Side-chain edits in a minibinder against a DUF1273 domain-containing protein

The target was a DUF1273 domain-containing protein from a Clostridiales bacterium.

Target sequence: MKTCCFIGHRNVEGTPELRERLKDVVRRLITEKGVSRFLFGSKSLFDDLCHEVVTKLREEYPQIRRVYVRTYYTELGEQYTKYLLKSYEDTYLPEGVEKAGRAAYVERNQEMIKASEYCVFYYDENYKPKERKYSRRNLTYYQPKSGTEVAYEYAKRKGKEIINLKVGECELKS

Starting binder sequence: SREERRRKLREVRKLAREAARGGFSRKDVRSFMEFLFEENGLEDLPPVMERMYDRVEEEAEEEDQ

A model of the two together, with the target as the first chain:
């Protein structure tokens, strides 16, 4: 069983061109690389696009599984799990993420990358995250690297095969 | 009953608020809320759901200010 995760900037415009490139990449991961498990980490626009593409491809490849990897939402409980399982075959909260606090999104992304042989990104190296809104608890907070950038660097350090949809032609390595 | 319905609506509102605060897109908050209404036998109250959705999103935007 081979696994692919999806990570990208929150606000990705789902143009017809991007959708076709994504569909081609995912189909080739299924047919050429034997990927049968796809991991999703958020409900962002990029994740929604990926979920739509994979869901449609399940009509041709019913063996593939959609897995939602959660951060902690302990207050949402069982009803959130039921809700997710209407659109995913499985969902889980990685060990350690529940206690990660503000690092939960970073930890969740790293767990997804570790579990995957292939990482499909939408990452723009020129992207600057919006300034964080001030809160009274966090007035001295620095503007960090984007979560997508942190994840991308992690995937590279772990030697994962990366396909970045932002940077043109997306050929799989043989 | 009317009292049971009010209790269910309070619980749904609580869950929807947590989803909106958790960074769900507007589409996903709405989808989750529709699911919650169905699960609680409230699908016959569309105007109530619409007002709740509007309120939940307004509150989440105010907290981001």
């Amino acid at each position: 069983m081979k696994t692919c995760c999806f990570i990208g900037h929150r606000n990705v415009e789902g143009t017809p061109e991007l959708r076709e490139r994504l569909k081609d990449v995912v189909r080739r991961l299924i047919t050429e690389k034997g990927v049968s498990r796809f991991l999703f980490g958020s409900k962002s626009l990029f994740d929604d696009l990926c979920h739509e593409v994979v869901t449609k491809l399940r009509e041709e490849y019913p063996q593939i599984r959609r897995v939602y990897v959660r951060t902690y939402y302990t207050e949402l409980g069982e009803q959130y799990t039921k809700y997710l399982l209407k659109s995913y075959e499985d969902t889980y909260l990685p060990e350690g993420v529940e206690k990660a606090g503000r690092a939960a999104y970073v930890e969740r992304n790293q767990e997804m990358i570790k579990a995957s042989e292939y990482c499909v990104f939408y990452y723009d190296e020129n992207y600057k995250p919006k300034e964080r809104k001030y809160s009274r608890r966090n007035l001295t907070y620095y503007q960090p690297k984007s979560g997508t950038e942190v994840a991308y660097e992690y995937a590279k350090r772990k030697g994962k095969e990366i396909i970045n949809l932002k940077v043109g032609e997306c050929e799989l390595k043989s | 009953s009317r009292e049971e319905r009010r209790r269910k609506l309070r619980e749904v509102r609580k869950l929807a608020r947590e989803a909106a605060r958790g960074g769900f897109s507007r589409k996903d908050v709405r989808s989750f809320m529709e699911f919650l209404f169905e699960e609680n036998g409230l699908e016959d109250l569309p105007p109530v759901m619409e007002r709740m959705y509007d309120r939940v999103e307004e509150e989440a935007e105010e907290e981001d200010q």

All structures and effects described here were derived by computation, and none was measured in an experiment.

The first round made the binder edits E18V, S25T and D28H. E18, in helix 1, had rested on target L76, and loop residue S25 had grazed target K43 and D48. D28, in helix 2, had packed against K43 with its negative charge close to D48. The combination was predicted to be advantageous and became the working design. V18 touched target E75 as well as L76, while T25 and H28 both lay against K43. Removing acids near the acidic target surface probably helped, although no edit was tested alone.

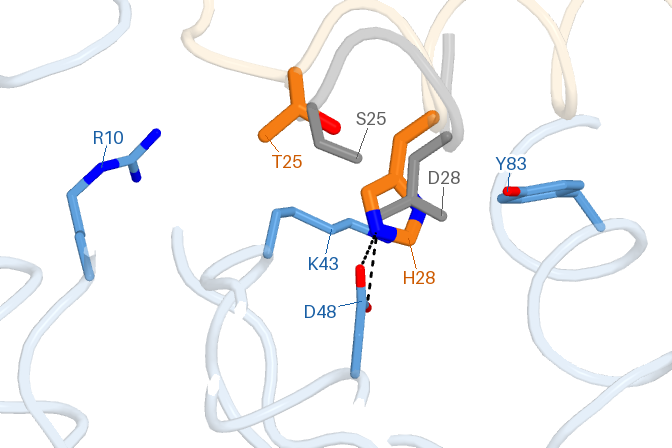
D28H and S25T beside target R10, K43, D48 and Y83, with old side chains in gray, new ones in orange and target residues in blue. Dashes in these pictures mark polar contacts in a single prediction; the description keeps to bonds found in a majority of the models.

Round 2 applied K27V, H28L and F35V to helix 2. K27 now had a salt bridge to target D48, H28 lay on target K43, and F35 covered target K82, Y83 and K86. These edits were predicted to be severely damaging and were discarded. The binder could no longer be placed reliably, so its contacts are unknown. Losing a charge pair and a broad aromatic surface together may have been too costly.

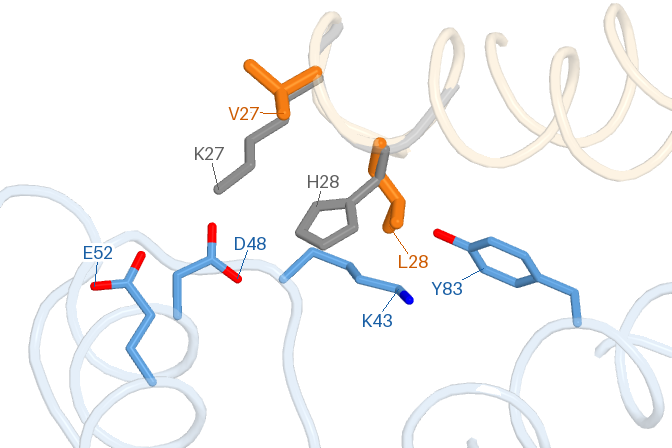
H28L and K27V, overlaid on the earlier design's pose, with target K43, D48, E52 and Y83.

Round 3 introduced A20K in helix 1, G23D in the following loop and A60V in helix 3, all at positions without a lasting target contact. The result was predicted to be damaging, and the working design stood. D23 only brushed target R10, K43, Y73 and Y105, the other new residues stayed clear, and binder L15 lost target Q79. The loop may need the backbone freedom of glycine.

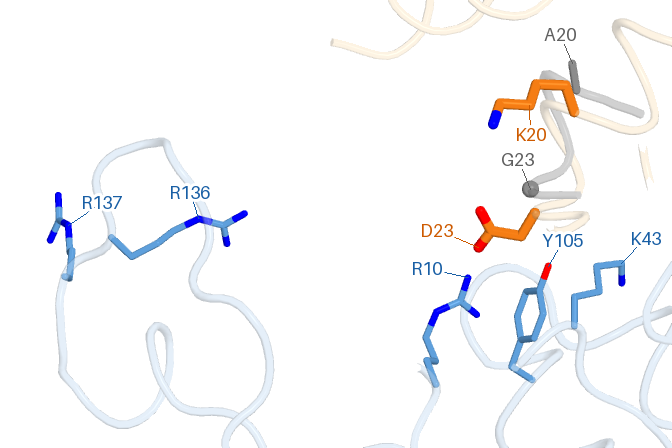
G23D and A20K with target R10, K43, Y105, R136 and R137.

In round 4, L15I, R26Y and E38D were combined. L15, in helix 1, had packed on target L76 and Q79. In helix 2, R26 had no regular partner and E38 paired with target K86. Predicted to be highly damaging, the set was dropped. The binder shifted, I15 kept only faint contact, Y26 found no partner, and binder F24 left target Y73. D38 lost the salt bridge, plausibly because aspartate has a shorter reach.

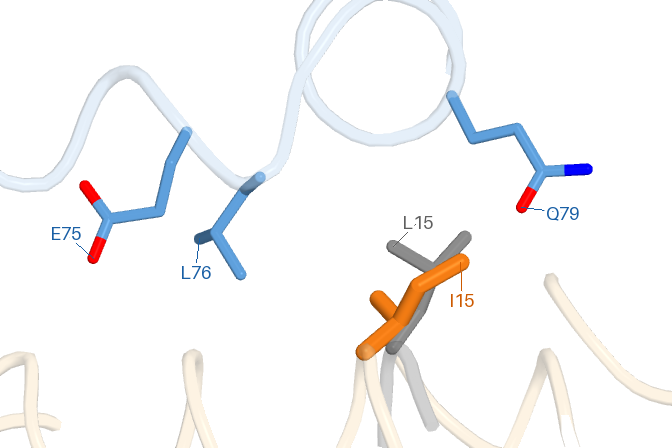
L15I with target E75, L76 and Q79.

Round 5 tried K27R, E57D and D64V. K27 had been paired with target D48, whereas E57 and D64, in helix 3, had no steady contacts. The edits were predicted to be tolerated, but brought no gain and were not kept. R27 preserved the salt bridge and added packing on target L45 and D48, and the other two stayed off the interface. Either long, positive side chain appeared to suit this acidic patch.

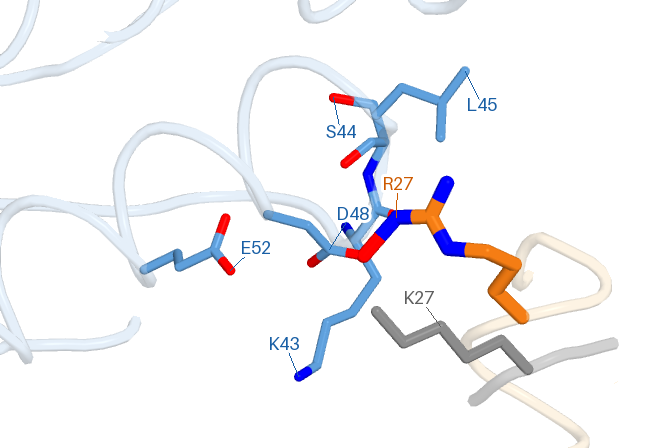
K27R with target K43, S44, L45, D48 and E52.

G22Q, F24Y and Q65E followed in round 6. G22, at the end of helix 1, had skimmed target Y105, loop residue F24 had packed on target Y73, L76 and Y80, and terminal Q65 had been free. This variant was predicted to be damaging and was set aside. Q22 met target Y72 and made a backbone hydrogen bond to Y105, while Y24 packed on and hydrogen-bonded to Y80. However, the binder moved, and both Y24 and binder F32 were off L76. The new polar contacts perhaps failed to repay that lost hydrophobic packing.

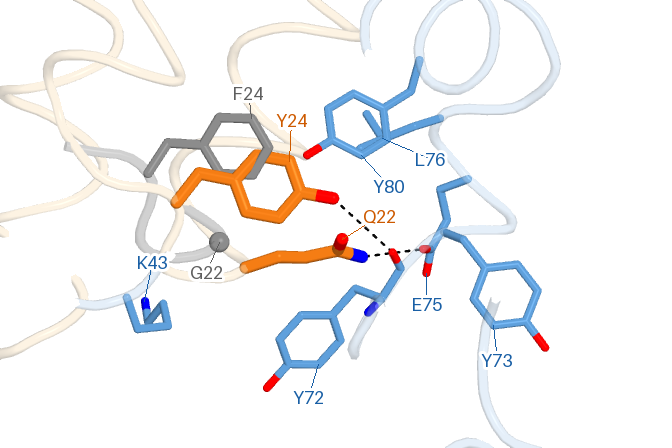
F24Y and G22Q with target K43, Y72, Y73, E75, L76 and Y80.

Round 7 comprised A19L, F24H and F32W. A19, in helix 1, had scarcely reached target L76. F24 had lain on target Y73, L76 and Y80, and F32, in helix 2, on L76, Y80 and Y83. Together the edits were predicted to be strongly advantageous, and the variant became the working design. L19 packed on L76 and Y80, W32 added target Q79 to the old ring's partners, and H24 moved to target K43. Binder G22 gained a backbone hydrogen bond to K43, and binder T25 a hydrogen bond to target D48. Binder L15 and L36 lost their packing on Q79, and binder H28 left K43. The larger side chains probably filled the space around L76 and Y80 better, letting the loop settle, though the credit belongs to the whole set.

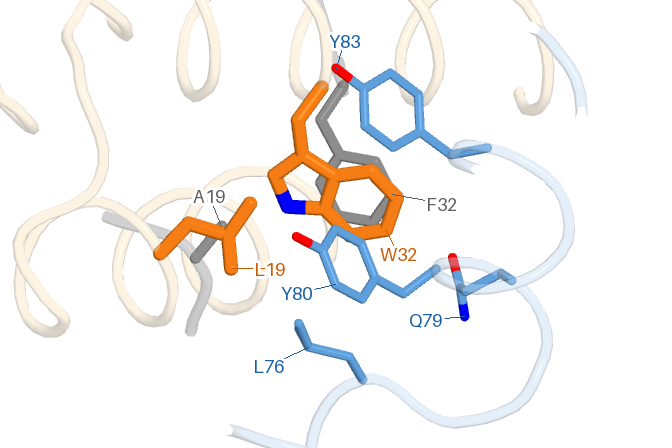
F32W and A19L with target L76, Q79, Y80 and Y83.

Round 8 edited the loop region with G22F, H24Q and T25R. G22 and H24 had both engaged target K43, while T25 had sat on target S44, L45 and D48, hydrogen-bonding to the last. The outcome was predicted to be damaging, so none was retained. R25 formed a salt bridge with D48 and binder H28 gained a hydrogen bond to it, but F22 and Q24 made only glancing contacts. The backbone bonds from binder 22 to K43 and from binder G23 to target R10 disappeared, suggesting that the loop fitted bulky residues poorly.

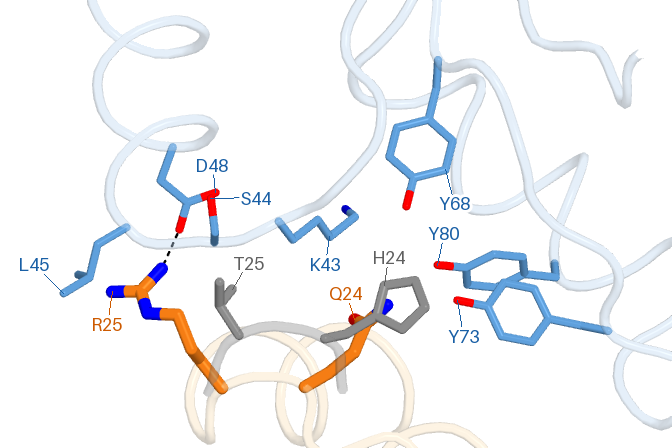
T25R and H24Q with target K43, S44, L45, D48, Y68, Y73 and Y80.

Round 9 joined L15I and H24Q with S31N. L15 had touched target L76, H24 had touched target K43, and S31, in helix 2, had packed on and hydrogen-bonded to target Y83. The trio was predicted to be very damaging and was rejected. I15 stayed on L76 and Q24 hydrogen-bonded to target Y68 and Y73, but N31 lost the bond to Y83. A small hydroxyl may fit best beside that ring.

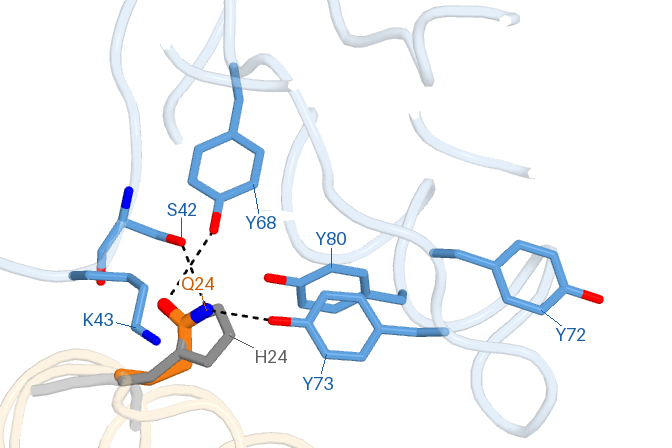
H24Q with target S42, K43, Y68, Y72, Y73 and Y80.

In round 10 the edits were L19K, T25I and F35W. L19 had covered target L76 and Y80, T25 had been hydrogen-bonded to target D48, and F35 had spanned target K82, Y83 and K86. They were predicted to be severely damaging and went no further. W35 additionally reached target Q79, but K19 held only Y80, now with a hydrogen bond, and I25 only target L45. Binder H28 also lost target Y68 and Y80. Placing a charge at a hydrophobic patch while removing a hydroxyl beside an acid probably outweighed any benefit from the larger ring.

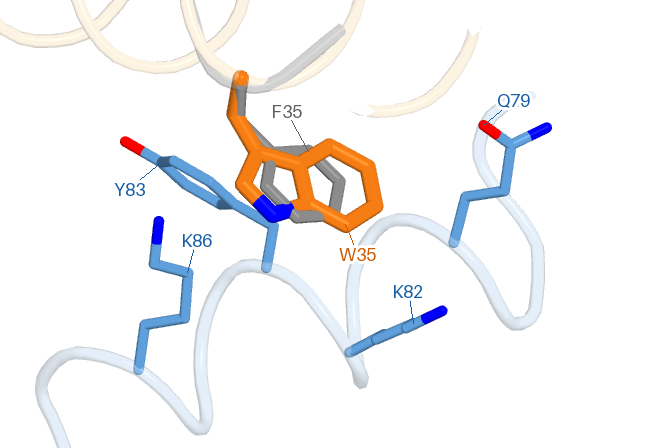
F35W with target Q79, K82, Y83 and K86.

Round 11 altered helix 1 through L15N, V18I and L19F. All three old residues had touched target L76, with V18 also on target E75 and L19 on target Y80. The variant was predicted to be highly damaging, leaving the working design in place. The new residues kept the same partners, so their contacts do not explain the loss. Binder H28, however, exchanged target Y68 and Y80 for D48, hinting at a disturbed fit nearby.

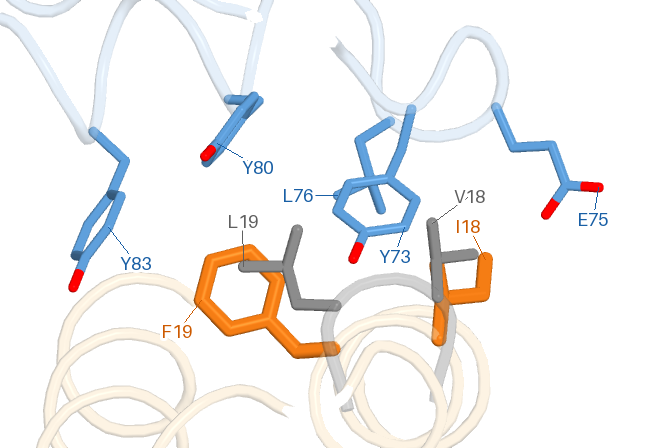
L19F and V18I with target Y73, E75, L76, Y80 and Y83.

G22N, F35I and L36V made up round 12. The G22 backbone had bonded to target K43, F35 had lain across target K82, Y83 and K86, and its neighbor L36 had grazed target Q79. These edits were predicted to be severely damaging and were abandoned. No trustworthy binding arrangement emerged. Isoleucine and valine branch close to the backbone, which may have weakened helix 2 while also removing its flat surface at 35.

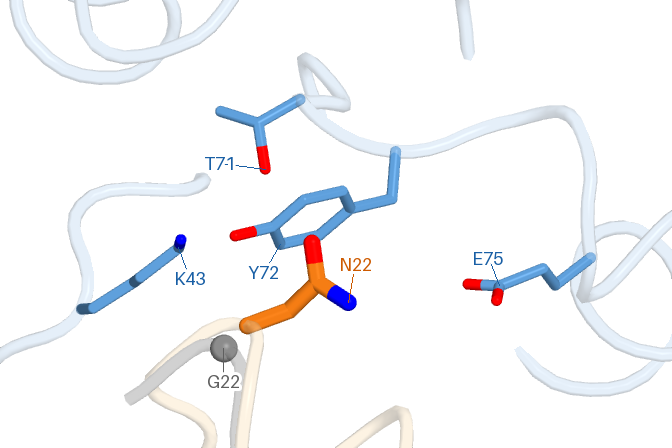
G22N, overlaid on the earlier design's pose, with target K43, T71, Y72 and E75.

Round 13 applied F35L, L36F and E39R. F35 and L36 had the contacts just described, and E39, further along helix 2, had a salt bridge to target K82. Again the change was predicted to be severely damaging, and it was not adopted. The binder's position was too uncertain to assign contacts. R39 would be expected to repel K82, and this was another variant without a ring at 35, although that loss was never isolated.

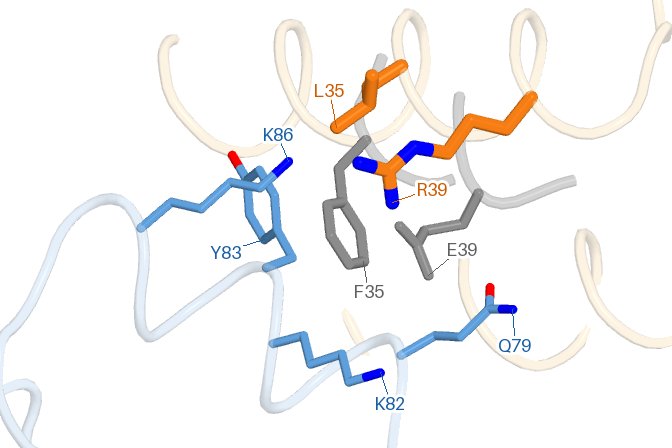
F35L and E39R with target Q79, K82, Y83 and K86.

Round 14 exchanged rings through H28F, W32F and F35H. H28 had packed on target Y68 and Y83 and hydrogen-bonded to target Y80. W32 had touched target L76, Q79, Y80 and Y83, and F35 target K82, Y83 and K86. The exchange was predicted to be damaging and was not kept. F28 lay on Y68, Y80, Y83 and target L84, and F32 lost Q79. H35 retained the old packing and hydrogen-bonded to Q79 and K86. A ring at 35 thus seemed to preserve docking, though a smaller, polar one may cover this surface less well.

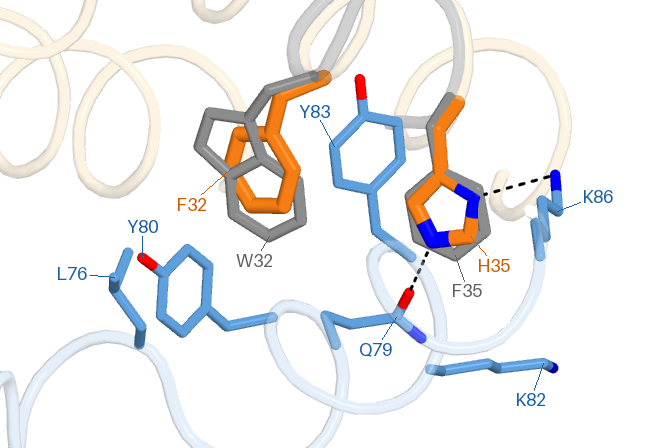
F35H and W32F with target L76, Q79, Y80, K82, Y83 and K86.

Round 15 brought together L15I, S31V and W32L. L15 had rested on target L76, S31 had bonded to target Y83, and W32 had stretched from L76 to Y83. Predicted to be very damaging, the variant was discarded. V31 could not make the hydrogen bond, and L32 touched only target Y80 and Y83. The binder shifted, bringing I15 onto target Y72 and T74 but taking binder V18 and L19 off L76. Leucine was probably too small to replace the central ring.

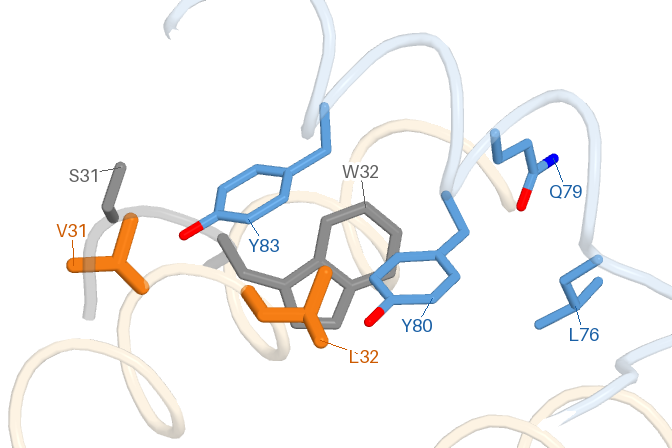
W32L and S31V with target L76, Q79, Y80 and Y83.

In round 16, L15V, V18A and G23I were tested. L15 and V18 had packed on target L76, V18 also on target E75, and the G23 backbone had bonded to target R10. The edits were predicted to be highly damaging and were dropped. In a displaced binder, V15 kept L76, A18 moved to target Y72, and I23 merely brushed target K43 and Y80. The backbone bonds to R10 and K43 were both lost. Smaller helix residues and a stiffer loop may each have contributed.

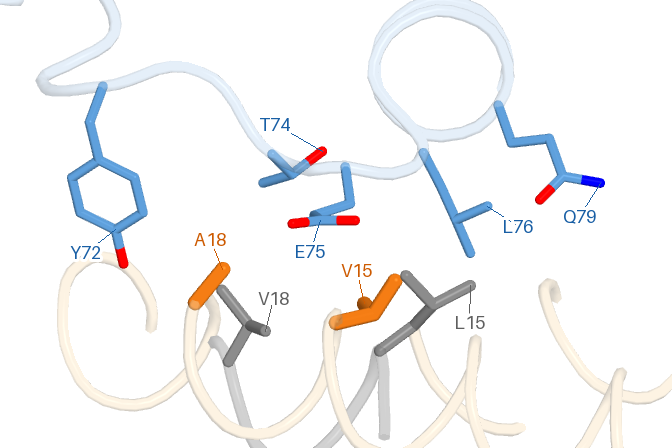
V18A and L15V with target Y72, T74, E75, L76 and Q79.

Round 17 paired L15M with H28F and W32F. L15 had touched target L76, while H28 and W32 had flanked target Y80 and Y83. The combination was predicted to be tolerated, with no clear gain, so the working design remained. M15 stayed on L76, F28 packed on target Y68, Y80, Y83 and L84, and F32 kept only Y80 and Y83. Since round 14 shared both ring edits, F35H was the likely liability there, unless M15 compensated here.

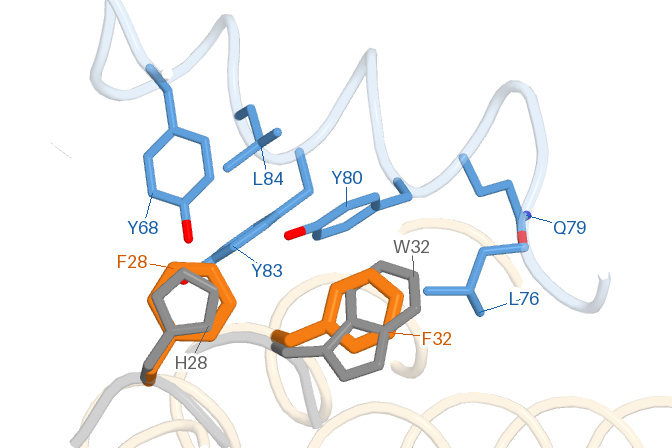
H28F and W32F with target Y68, L76, Q79, Y80, Y83 and L84.

The best design overall was that of round 7, carrying E18V, A19L, F24H, S25T, D28H and F32W. Its interface was modelled with confidence and predicted to be far better than that of the starting design.

Final binder sequence: SREERRRKLREVRKLARVLARGGHTRKHVRSWMEFLFEENGLEDLPPVMERMYDRVEEEAEEEDQ

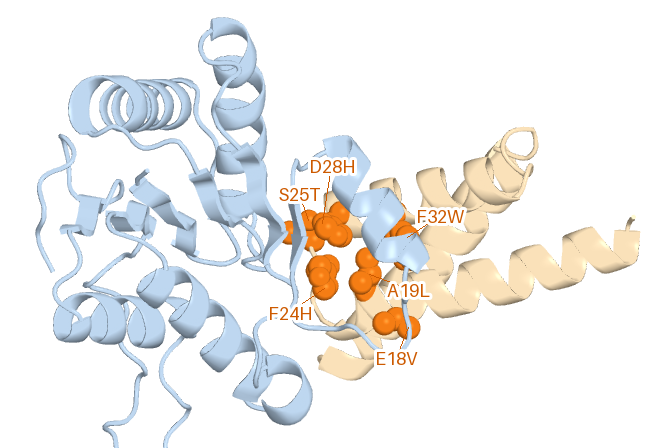
The final complex, with the target in pale blue, the binder in pale orange and side chains that differ from the start as orange spheres.

For this target, the predictions favored hydrophobic and aromatic cover over L76, Y80 and Y83. Binder L15, V18 and L19 enclosed L76, with methionine acceptable at 15. Helix 2 did best with rings at 28, 32 and 35: histidine and tryptophan, or two phenylalanines, at the first two, and phenylalanine at 35 against target K82, Y83 and K86. Serine at binder 31 supplied a hydrogen bond to Y83.

Around that core, the predictions favored glycines at binder 22 and 23 for backbone bonds to target K43 and R10, histidine at 24, and threonine at 25 beside target D48. They also favored complementary charges, with lysine or arginine at 27 facing target D48 and E52, and glutamates at 38 and 39 near the target's lysines. Although these edits were always tested in groups, the predictions argued against acids near D48, replacing the loop glycines, isoleucine or valine at 15, a charge at 19, losing the hydroxyl at 31, and non-aromatic residues at 32 or 35.